# Fitting a nanobody to AmpR

On AmpR, an HTH-type transcriptional activator from Gammaproteobacteria, our nanobody covers a patch of helices and loops. Leucines and aromatic rings share this surface with arginines, a glutamate and a lysine.

The target sequence: MRDWLPLNALRAFESSARHLNFTRAARELNVTQAAVSQQVRMLEERLNIQLFKRLPRGWISPTKGWPYCRC

The starting nanobody: QVQLQESGGGLVQAGGSLRLSCAASGSILYILLAGWYRQAPGKQRELVAHSFIFGFTDYADSVKGRFTISRDNAKNTVYLQMNSLKPEDTAVYYCNAVIRARGYPLSDYWGQGTQVTVSS

In silico complex, binder last:
Amino acid sequence: MRDWLPLNALRAFESSARHLNFTRAARELNVTQAAVSQQVRMLEERLNIQLFKRLPRGWISPTKGWPYCRC
Amino acid sequence: QVQLQESGGGLVQAGGSLRLSCAASGSILYILLAGWYRQAPGKQRELVAHSFIFGFTDYADSVKGRFTISRDNAKNTVYLQMNSLKPEDTAVYYCNAVIRARGYPLSDYWGQGTQVTVSS
């Protein structure tokens, strides 16, 4: 078992789940879209799950419904 | 400001059970990740269990099959059911959570800890 999940990766995921677009999440967090995508991918690899499905034109959707936020 | 408060610790004989609770208070929108850590005297703090969204959980190998993490999102409370306790489970248990609170960025929070002592 891993000892921790990095806060920056969780922030990248959480912002992406609210915006449903990595570029918009990156703008909110003041980082690049590539950095957001990399952090989410790292989180998916560490958890051995797919958190988002990639869609056309940079949009994304969660693979499961987000249970806590309708932001 | 978010605060985490653990409860449910105590003294129990080997083979017994305890249930720890961690209540989060404040203007909480949601708990993204919750976990339990423990620290025995003279040892480093170690992860016991995580609960992530969508029902994903992970456990330390030493507690698999004996401990169960769960949560009640309506009450902003995280639980650790500890069964078949062993003296080596003796430690201070800390609640940890990554929380989105109103007006604050997603942040990491810790409780003050609750003592669990398992006698032989």
């Amino acid at each position: 078992m891993r000892d921790w999940l990095p806060l920056n990766a969780l922030r990248a995921f959480e912002s992406s789940a609210r915006h449903l677009n990595f570029t918009r999440a990156a703008r909110e967090l003041n980082v690049t879209q590539a950095a957001v995508s990399q952090q989410v991918r790292m989180l998916e690899e560490r958890l051995n799950i797919q958190l988002f499905k990639r869609l056309p034109r940079g949009w994304i959707s969660p693979t499961k419904g987000w249970p806590y936020c309708r932001c | 400001q978010v605060q985490l408060q653990e409860s449910g610790g105590g003294l129990v004989q080997a083979g017994g059970s305890l249930r720890l609770s961690c209540a989060a208070s404040g203007s909480i929108l949601y708990i993204l990740l919750a976990g339990w850590y423990r620290q025995a005297p003279g040892k480093q703090r170690e992860l016991v269990a995580h609960s992530f969204i969508f029902g994903f959980t992970d456990y330390a190998d030493s507690v698999k099959g004996r401990f169960t993490i769960s949560r009640d999102n309506a009450k902003n409370t995280v639980y650790l059911q500890m069964n078949s306790l062993k003296p080596e489970d003796t430690a201070v248990y800390y609640c940890n959570a990554v929380i989105r609170a109103r007006g604050y960025p997603l942040s990491d929070y810790w409780g003050q800890g609750t003592q669990v002592t398992v006698s032989s």

Every structure and outcome here comes from computer prediction, with nothing measured at the bench. Each round mutates the nanobody and compares it with the reference, the best design so far. Residues are numbered sequentially along each chain, without an antibody numbering scheme.

## 1. p.Phe56Tyr

If we make p.Phe56Tyr, do we lose affinity? No, predicted affinity holds, and the starting design remains the reference.

In CDR2, Phe56 rests against target Ile49 and Lys64. Tyrosine adds a hydroxyl and meets target Leu47 instead, apparently an even trade.

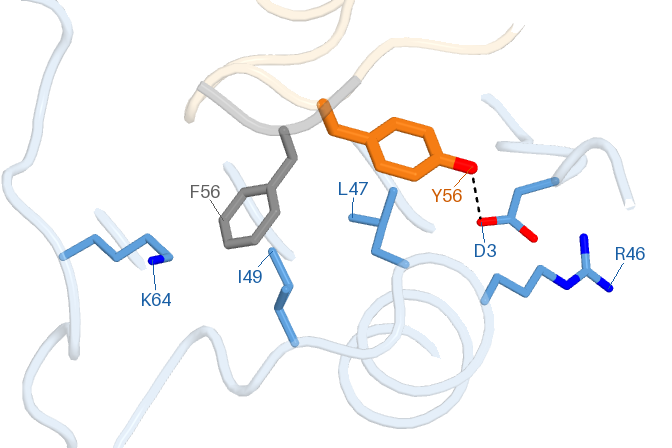
p.Phe56Tyr near target Leu47, Ile49 and Lys64, with the old side chain gray, the new one orange and target residues blue. Here and below, any dashes link polar atoms that lie close in one sampled model; only those that persist from model to model count as bonds in the text.

## 2. p.Tyr30Arg + p.Leu106Pro

Is p.Tyr30Arg + p.Leu106Pro predicted to improve on the reference? No, it is a step backward.

In CDR1, Tyr30 hydrogen-bonds to target Glu14 and lies against Trp66 and Tyr68, whereas arginine reaches only target Pro67. In CDR3, Pro106 keeps the backbone hydrogen bond to target Arg11 but loses Leu10. Either loss of packing could be responsible.

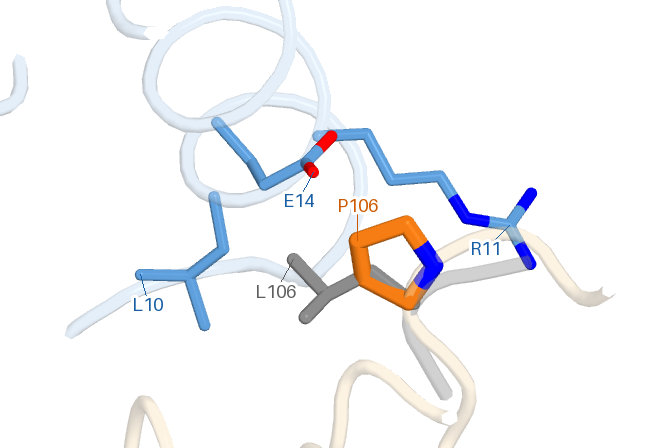
p.Leu106Pro beside target Leu10, Arg11 and Glu14.

## 3. p.Phe56Pro

Would p.Phe56Pro be worth keeping? Yes, modelled binding improves, and this becomes the reference.

Proline stays against target Ile49 and lets go of Lys64. No new contact explains the gain, though proline's restricted backbone may favor a useful CDR2 shape.

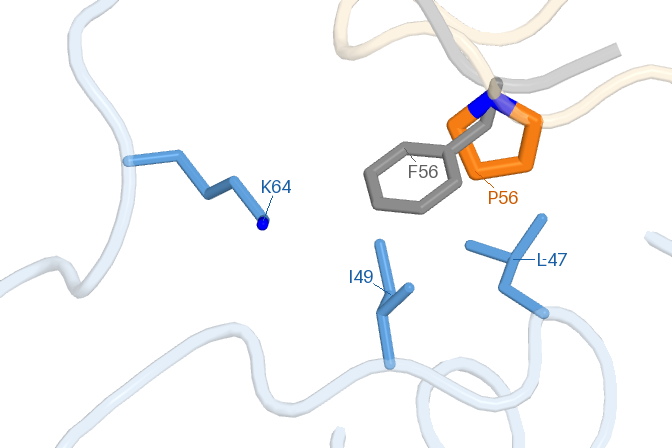
p.Phe56Pro with target Leu47, Ile49 and Lys64.

## 4. p.Tyr30His

Is p.Tyr30His worth synthesizing for tighter binding? Probably not, since predicted binding looks unchanged. The reference stays.

Histidine gives up tyrosine's hydrogen bond to target Glu14 and its packing against Glu14 and Trp66, and merely grazes target Tyr68. Those contacts seem dispensable here, at least when another largely neutral ring fills the position.

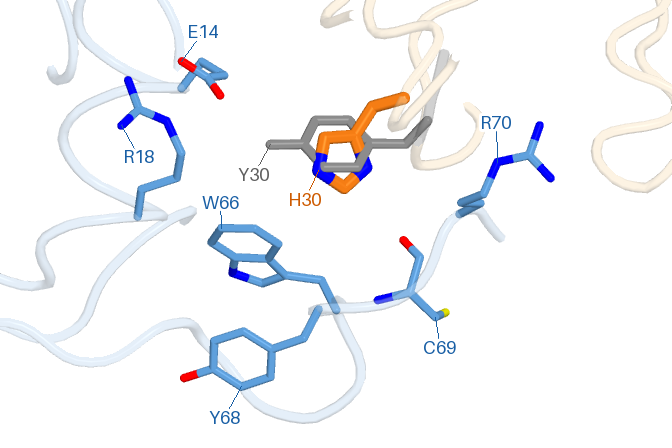
p.Tyr30His near target Glu14, Trp66 and Tyr68.

## 5. p.Leu32Asn

Does p.Leu32Asn gain or lose affinity? It loses affinity in the prediction.

Leu32 of CDR1 nestles against target Leu10, Phe13 and Trp66. Asparagine is similar in size but polar, and only brushes the first two. This hydrophobic patch probably offers an amide little in return for shedding its water.

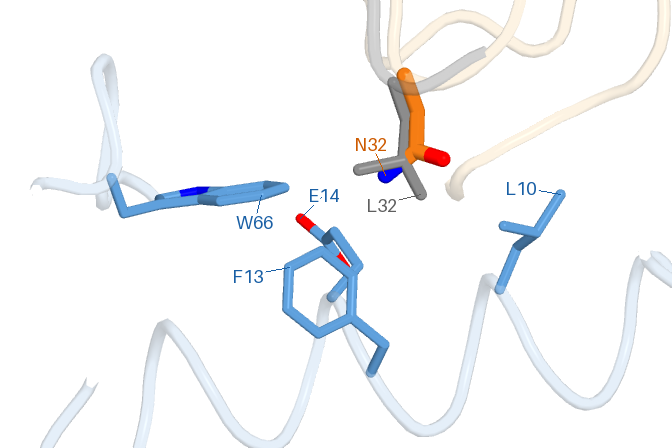
p.Leu32Asn among target Leu10, Phe13, Glu14 and Trp66.

## 6. p.Leu29Val + p.Leu33Met

In which direction does p.Leu29Val + p.Leu33Met push binding? Downward, according to the model.

Both sit in CDR1. Position 29 goes from no stable contact to a faint one with target Tyr68. Leu33 spans target Leu5 and Leu10, while methionine holds only Leu5, and the binder's Asp108 loses its salt bridge to target Arg2. Branched leucine may fit better at 33, but neither mutation is tested alone.

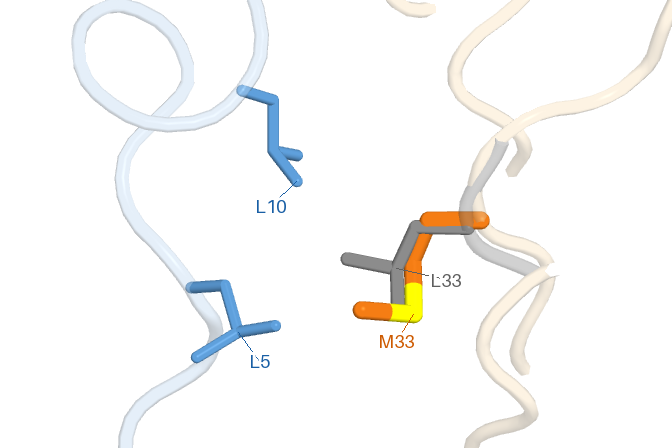
p.Leu33Met beside target Leu5 and Leu10.

## 7. p.Leu29Thr + p.Pro56Gln

Do we lose affinity with p.Leu29Thr + p.Pro56Gln? No, we are predicted to gain it, and both mutations enter the reference.

Gln56 exchanges proline's contact with target Ile49 for packing against Trp4 and Leu47, plausibly helped by its longer, flexible side chain. Thr29 skims target Tyr68, where leucine had no lasting contact. The contacts change more at 56, but the credit belongs to the pair.

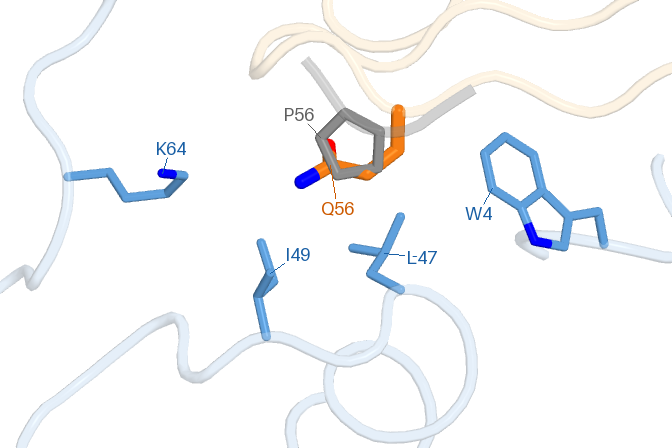
p.Pro56Gln with target Trp4, Leu47, Ile49 and Lys64.

## 8. p.Phe52Ile + p.Ala97Pro

Should we expect p.Phe52Ile + p.Ala97Pro to beat the reference? No, the prediction is a large step backward.

Phe52 of CDR2 touches target Trp4, Leu5, Leu10, Phe13 and Leu47. The smaller isoleucine retains only Trp4 and Leu47, probably leaving hydrophobic space unfilled. Pro97 loses alanine's light touch on target Arg2 and could also strain the base of CDR3.

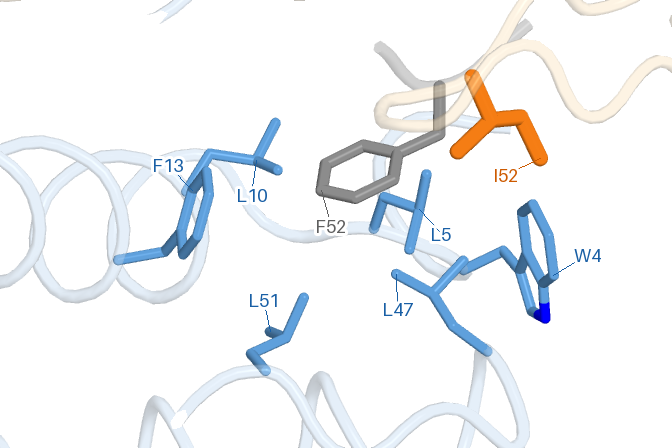
p.Phe52Ile among target Trp4, Leu5, Leu10, Phe13 and Leu47.

## 9. p.Thr57Leu + p.Arg100Asp

If we adopted p.Thr57Leu + p.Arg100Asp, would it be worth keeping? No, computed binding declines.

Arg100 in CDR3 forms a salt bridge with target Glu14, despite lying near target Arg18. Aspartate puts a negative charge beside that glutamate, a likely penalty. In CDR2, Leu57 loses threonine's marginal contact with target Trp4, and binder Phe52 and Gln56 lose Trp4 too, which may add to the cost.

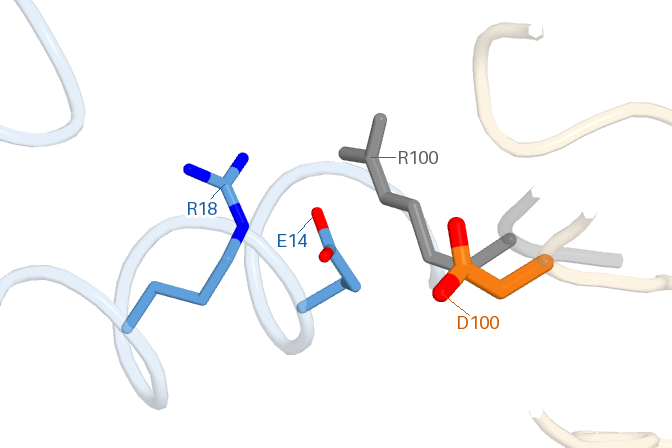
p.Arg100Asp near target Glu14 and Arg18.

## 10. p.Leu32Val + p.Asp108Glu

Is p.Leu32Val + p.Asp108Glu worth making if we want tighter binding? Yes, likely so: predicted binding improves, and the pair joins the reference.

Val32 keeps hydrophobic contact with target Leu10 and Phe13 while releasing Glu14 and Trp66. In CDR3, the longer Glu108 preserves the salt bridge to target Arg2 and adds packing against it. Binder Phe52 also picks up target Leu51. Either mutation, or both, could supply the gain.

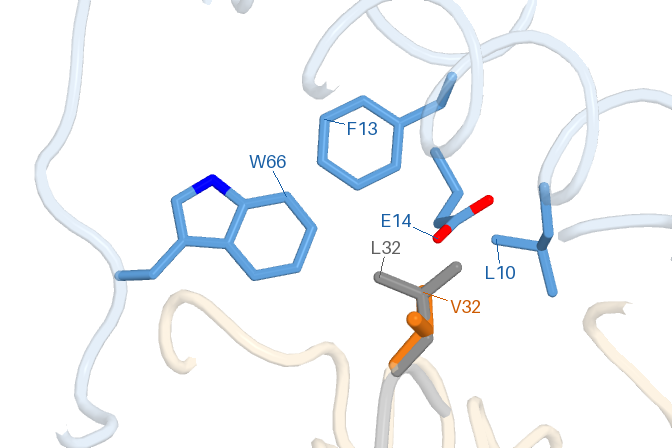
p.Leu32Val among target Leu10, Phe13, Glu14 and Trp66.

## 11. p.Phe54Trp + p.Arg100Phe

Does p.Phe54Trp + p.Arg100Phe gain or lose affinity against the reference? It is predicted to lose a great deal.

In CDR2, the bulkier Trp54 keeps target Phe13, Leu51 and Trp66 but trades Lys64 and Pro67 for Leu47. Phe100 leans on target Glu14 without replacing arginine's salt bridge. Several CDR1 contacts also vanish, suggesting a wider disturbance of the fit.

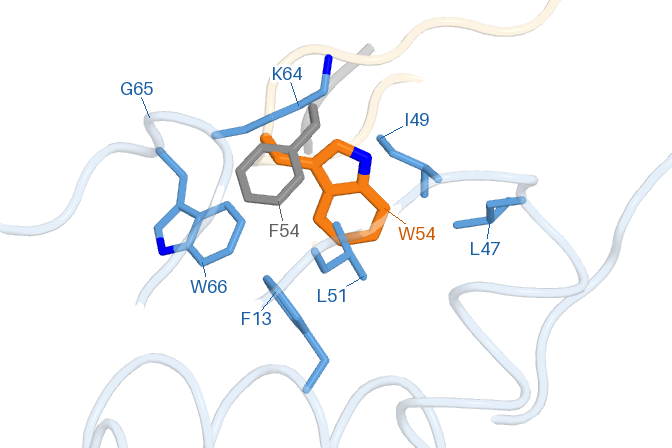
p.Phe54Trp with target Phe13, Leu47, Leu51, Lys64 and Trp66.

## 12. p.Tyr30Asp

Which way does p.Tyr30Asp move binding? Downward, in the prediction.

Aspartate gains a hydrogen bond to target Tyr68 and a salt bridge to target Arg70. However, it loses tyrosine's packing on target Trp66 and replaces the hydrogen bond to Glu14 with a nearby like charge. Binder Ile31 also loses its backbone hydrogen bond to target Tyr68. These costs appear to outweigh the new bonds.

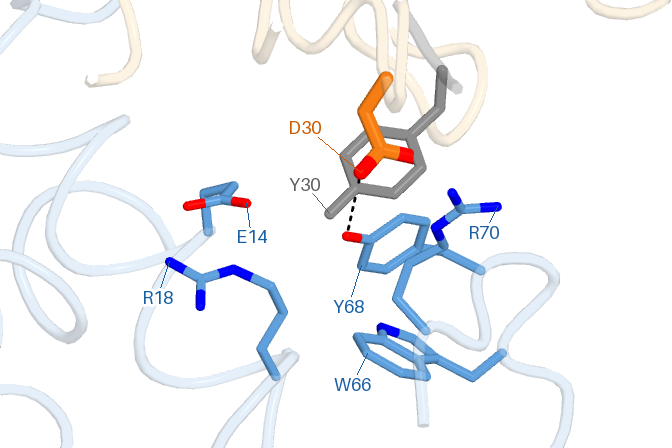
p.Tyr30Asp near target Glu14, Trp66, Tyr68 and Arg70.

## 13. p.Leu33Ser + p.Thr57Val

If we make p.Leu33Ser + p.Thr57Val, do we lose affinity? Yes, predicted affinity falls.

Leu33 now lies against target Arg2, Trp4, Leu5 and Leu10, while small, polar serine scarcely reaches Trp4 and Leu10. Val57 gives up only a glancing contact with target Trp4, so position 33 is the likelier cause, though it is not isolated.

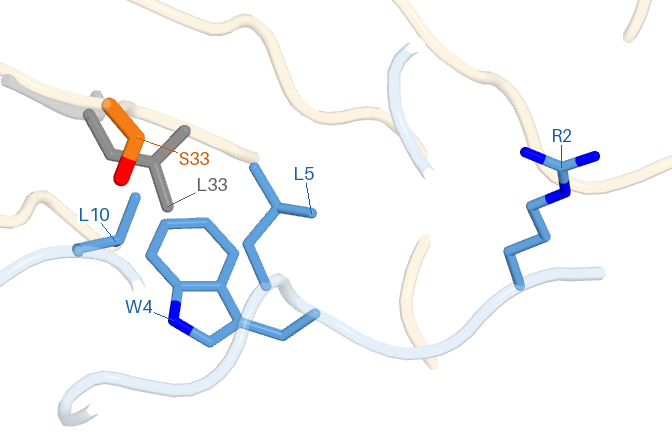
p.Leu33Ser beside target Arg2, Trp4, Leu5 and Leu10.

## 14. p.Tyr30Arg + p.Glu108Asp

Is p.Tyr30Arg + p.Glu108Asp predicted to be an improvement? No, it sets the design back.

Arg30 forms a salt bridge with target Glu14, but approaches the positive target Arg18 and abandons tyrosine's packing on Trp66 and Tyr68. Asp108 keeps the salt bridge to target Arg2 without glutamate's packing. Both changes may contribute.

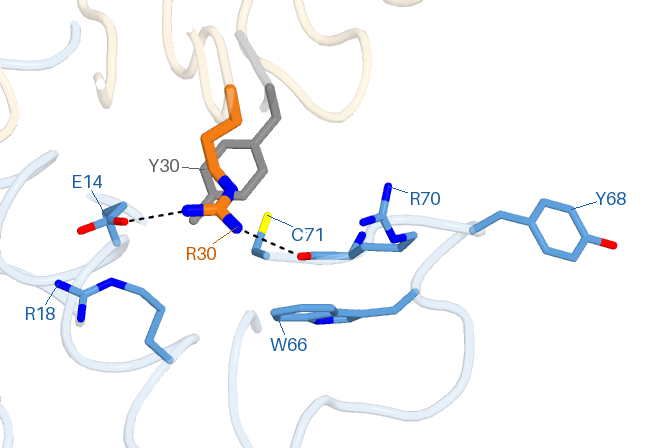
p.Tyr30Arg near target Glu14, Arg18, Trp66 and Tyr68.

## 15. p.Leu33Glu + p.Phe52Ile

Would p.Leu33Glu + p.Phe52Ile be worth adopting? No, modelled binding declines sharply.

Glu33 reduces leucine's broad contact to a light touch on target Leu10, and Ile52 holds only target Leu5 out of phenylalanine's many partners. The original side chains share target Trp4, Leu5 and Leu10, so the pair probably strips packing from one hydrophobic patch while bringing a charge to it.

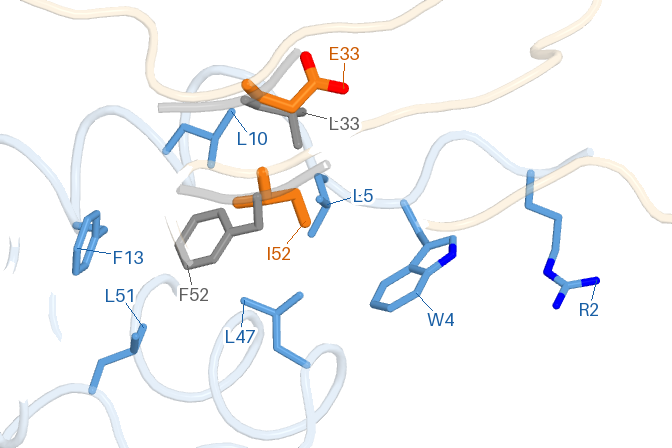
p.Leu33Glu + p.Phe52Ile among target Trp4, Leu5, Leu10, Phe13 and Leu47.

## 16. p.Leu33Val + p.Leu106Val

Is p.Leu33Val + p.Leu106Val worth synthesizing for tighter binding? No, it is expected to bind worse.

Val33 keeps target Leu10 but loses Arg2, Trp4 and Leu5. Val106 retains its backbone hydrogen bond to target Arg11 and its packing on Arg11 and Glu14, but loses Leu10. Both remain hydrophobic, which suggests that reach matters at one or both sites.

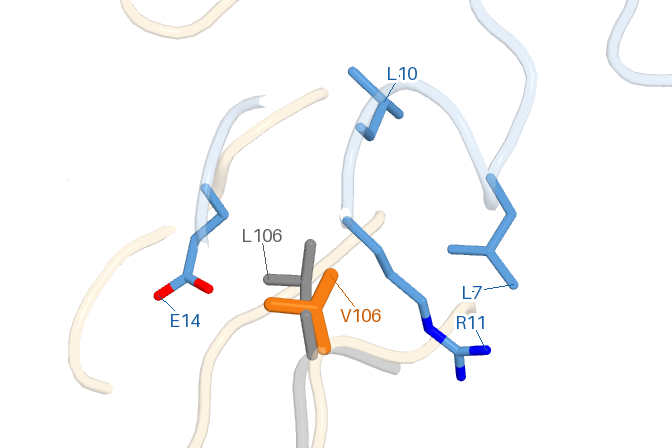
p.Leu106Val beside target Leu7, Leu10, Arg11 and Glu14.

## What AmpR wants from a binder

The best design comes from round 10 and carries p.Leu29Thr + p.Leu32Val + p.Phe56Gln + p.Asp108Glu. It is predicted to bind far better than the start, with a confidently modelled interface.

Its sequence: QVQLQESGGGLVQAGGSLRLSCAASGSITYIVLAGWYRQAPGKQRELVAHSFIFGQTDYADSVKGRFTISRDNAKNTVYLQMNSLKPEDTAVYYCNAVIRARGYPLSEYWGQGTQVTVSS

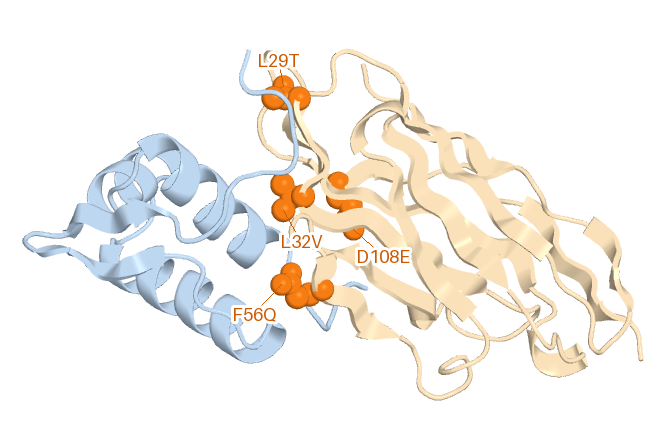
The final complex, with AmpR pale blue, the nanobody pale orange and side chains that differ from the start as orange spheres.

The predictions favor a hydrophobic center, with binder Leu33 and Phe52 covering target Trp4, Leu5 and Leu10, and binder Leu106 also reaching Leu10. Binder position 32 suits nonpolar leucine or valine, while the binder's Ile53 and Phe54 cover target Phe13 and Trp66.

Around that center, they favor binder Arg100 opposite target Glu14, and binder Glu108 opposite target Arg2. Binder position 30 does best with tyrosine or histidine. Position 56 needs no aromatic ring: proline helps, and glutamine, together with Thr29, does better still.

The predictions argue against a charge at binder position 30, even one that makes a salt bridge, and against asparagine at 32. They also discourage replacing Leu33 or Arg100, shrinking Phe52 or Leu106, and enlarging Phe54, although those warnings rest on paired mutations whose separate effects remain unknown.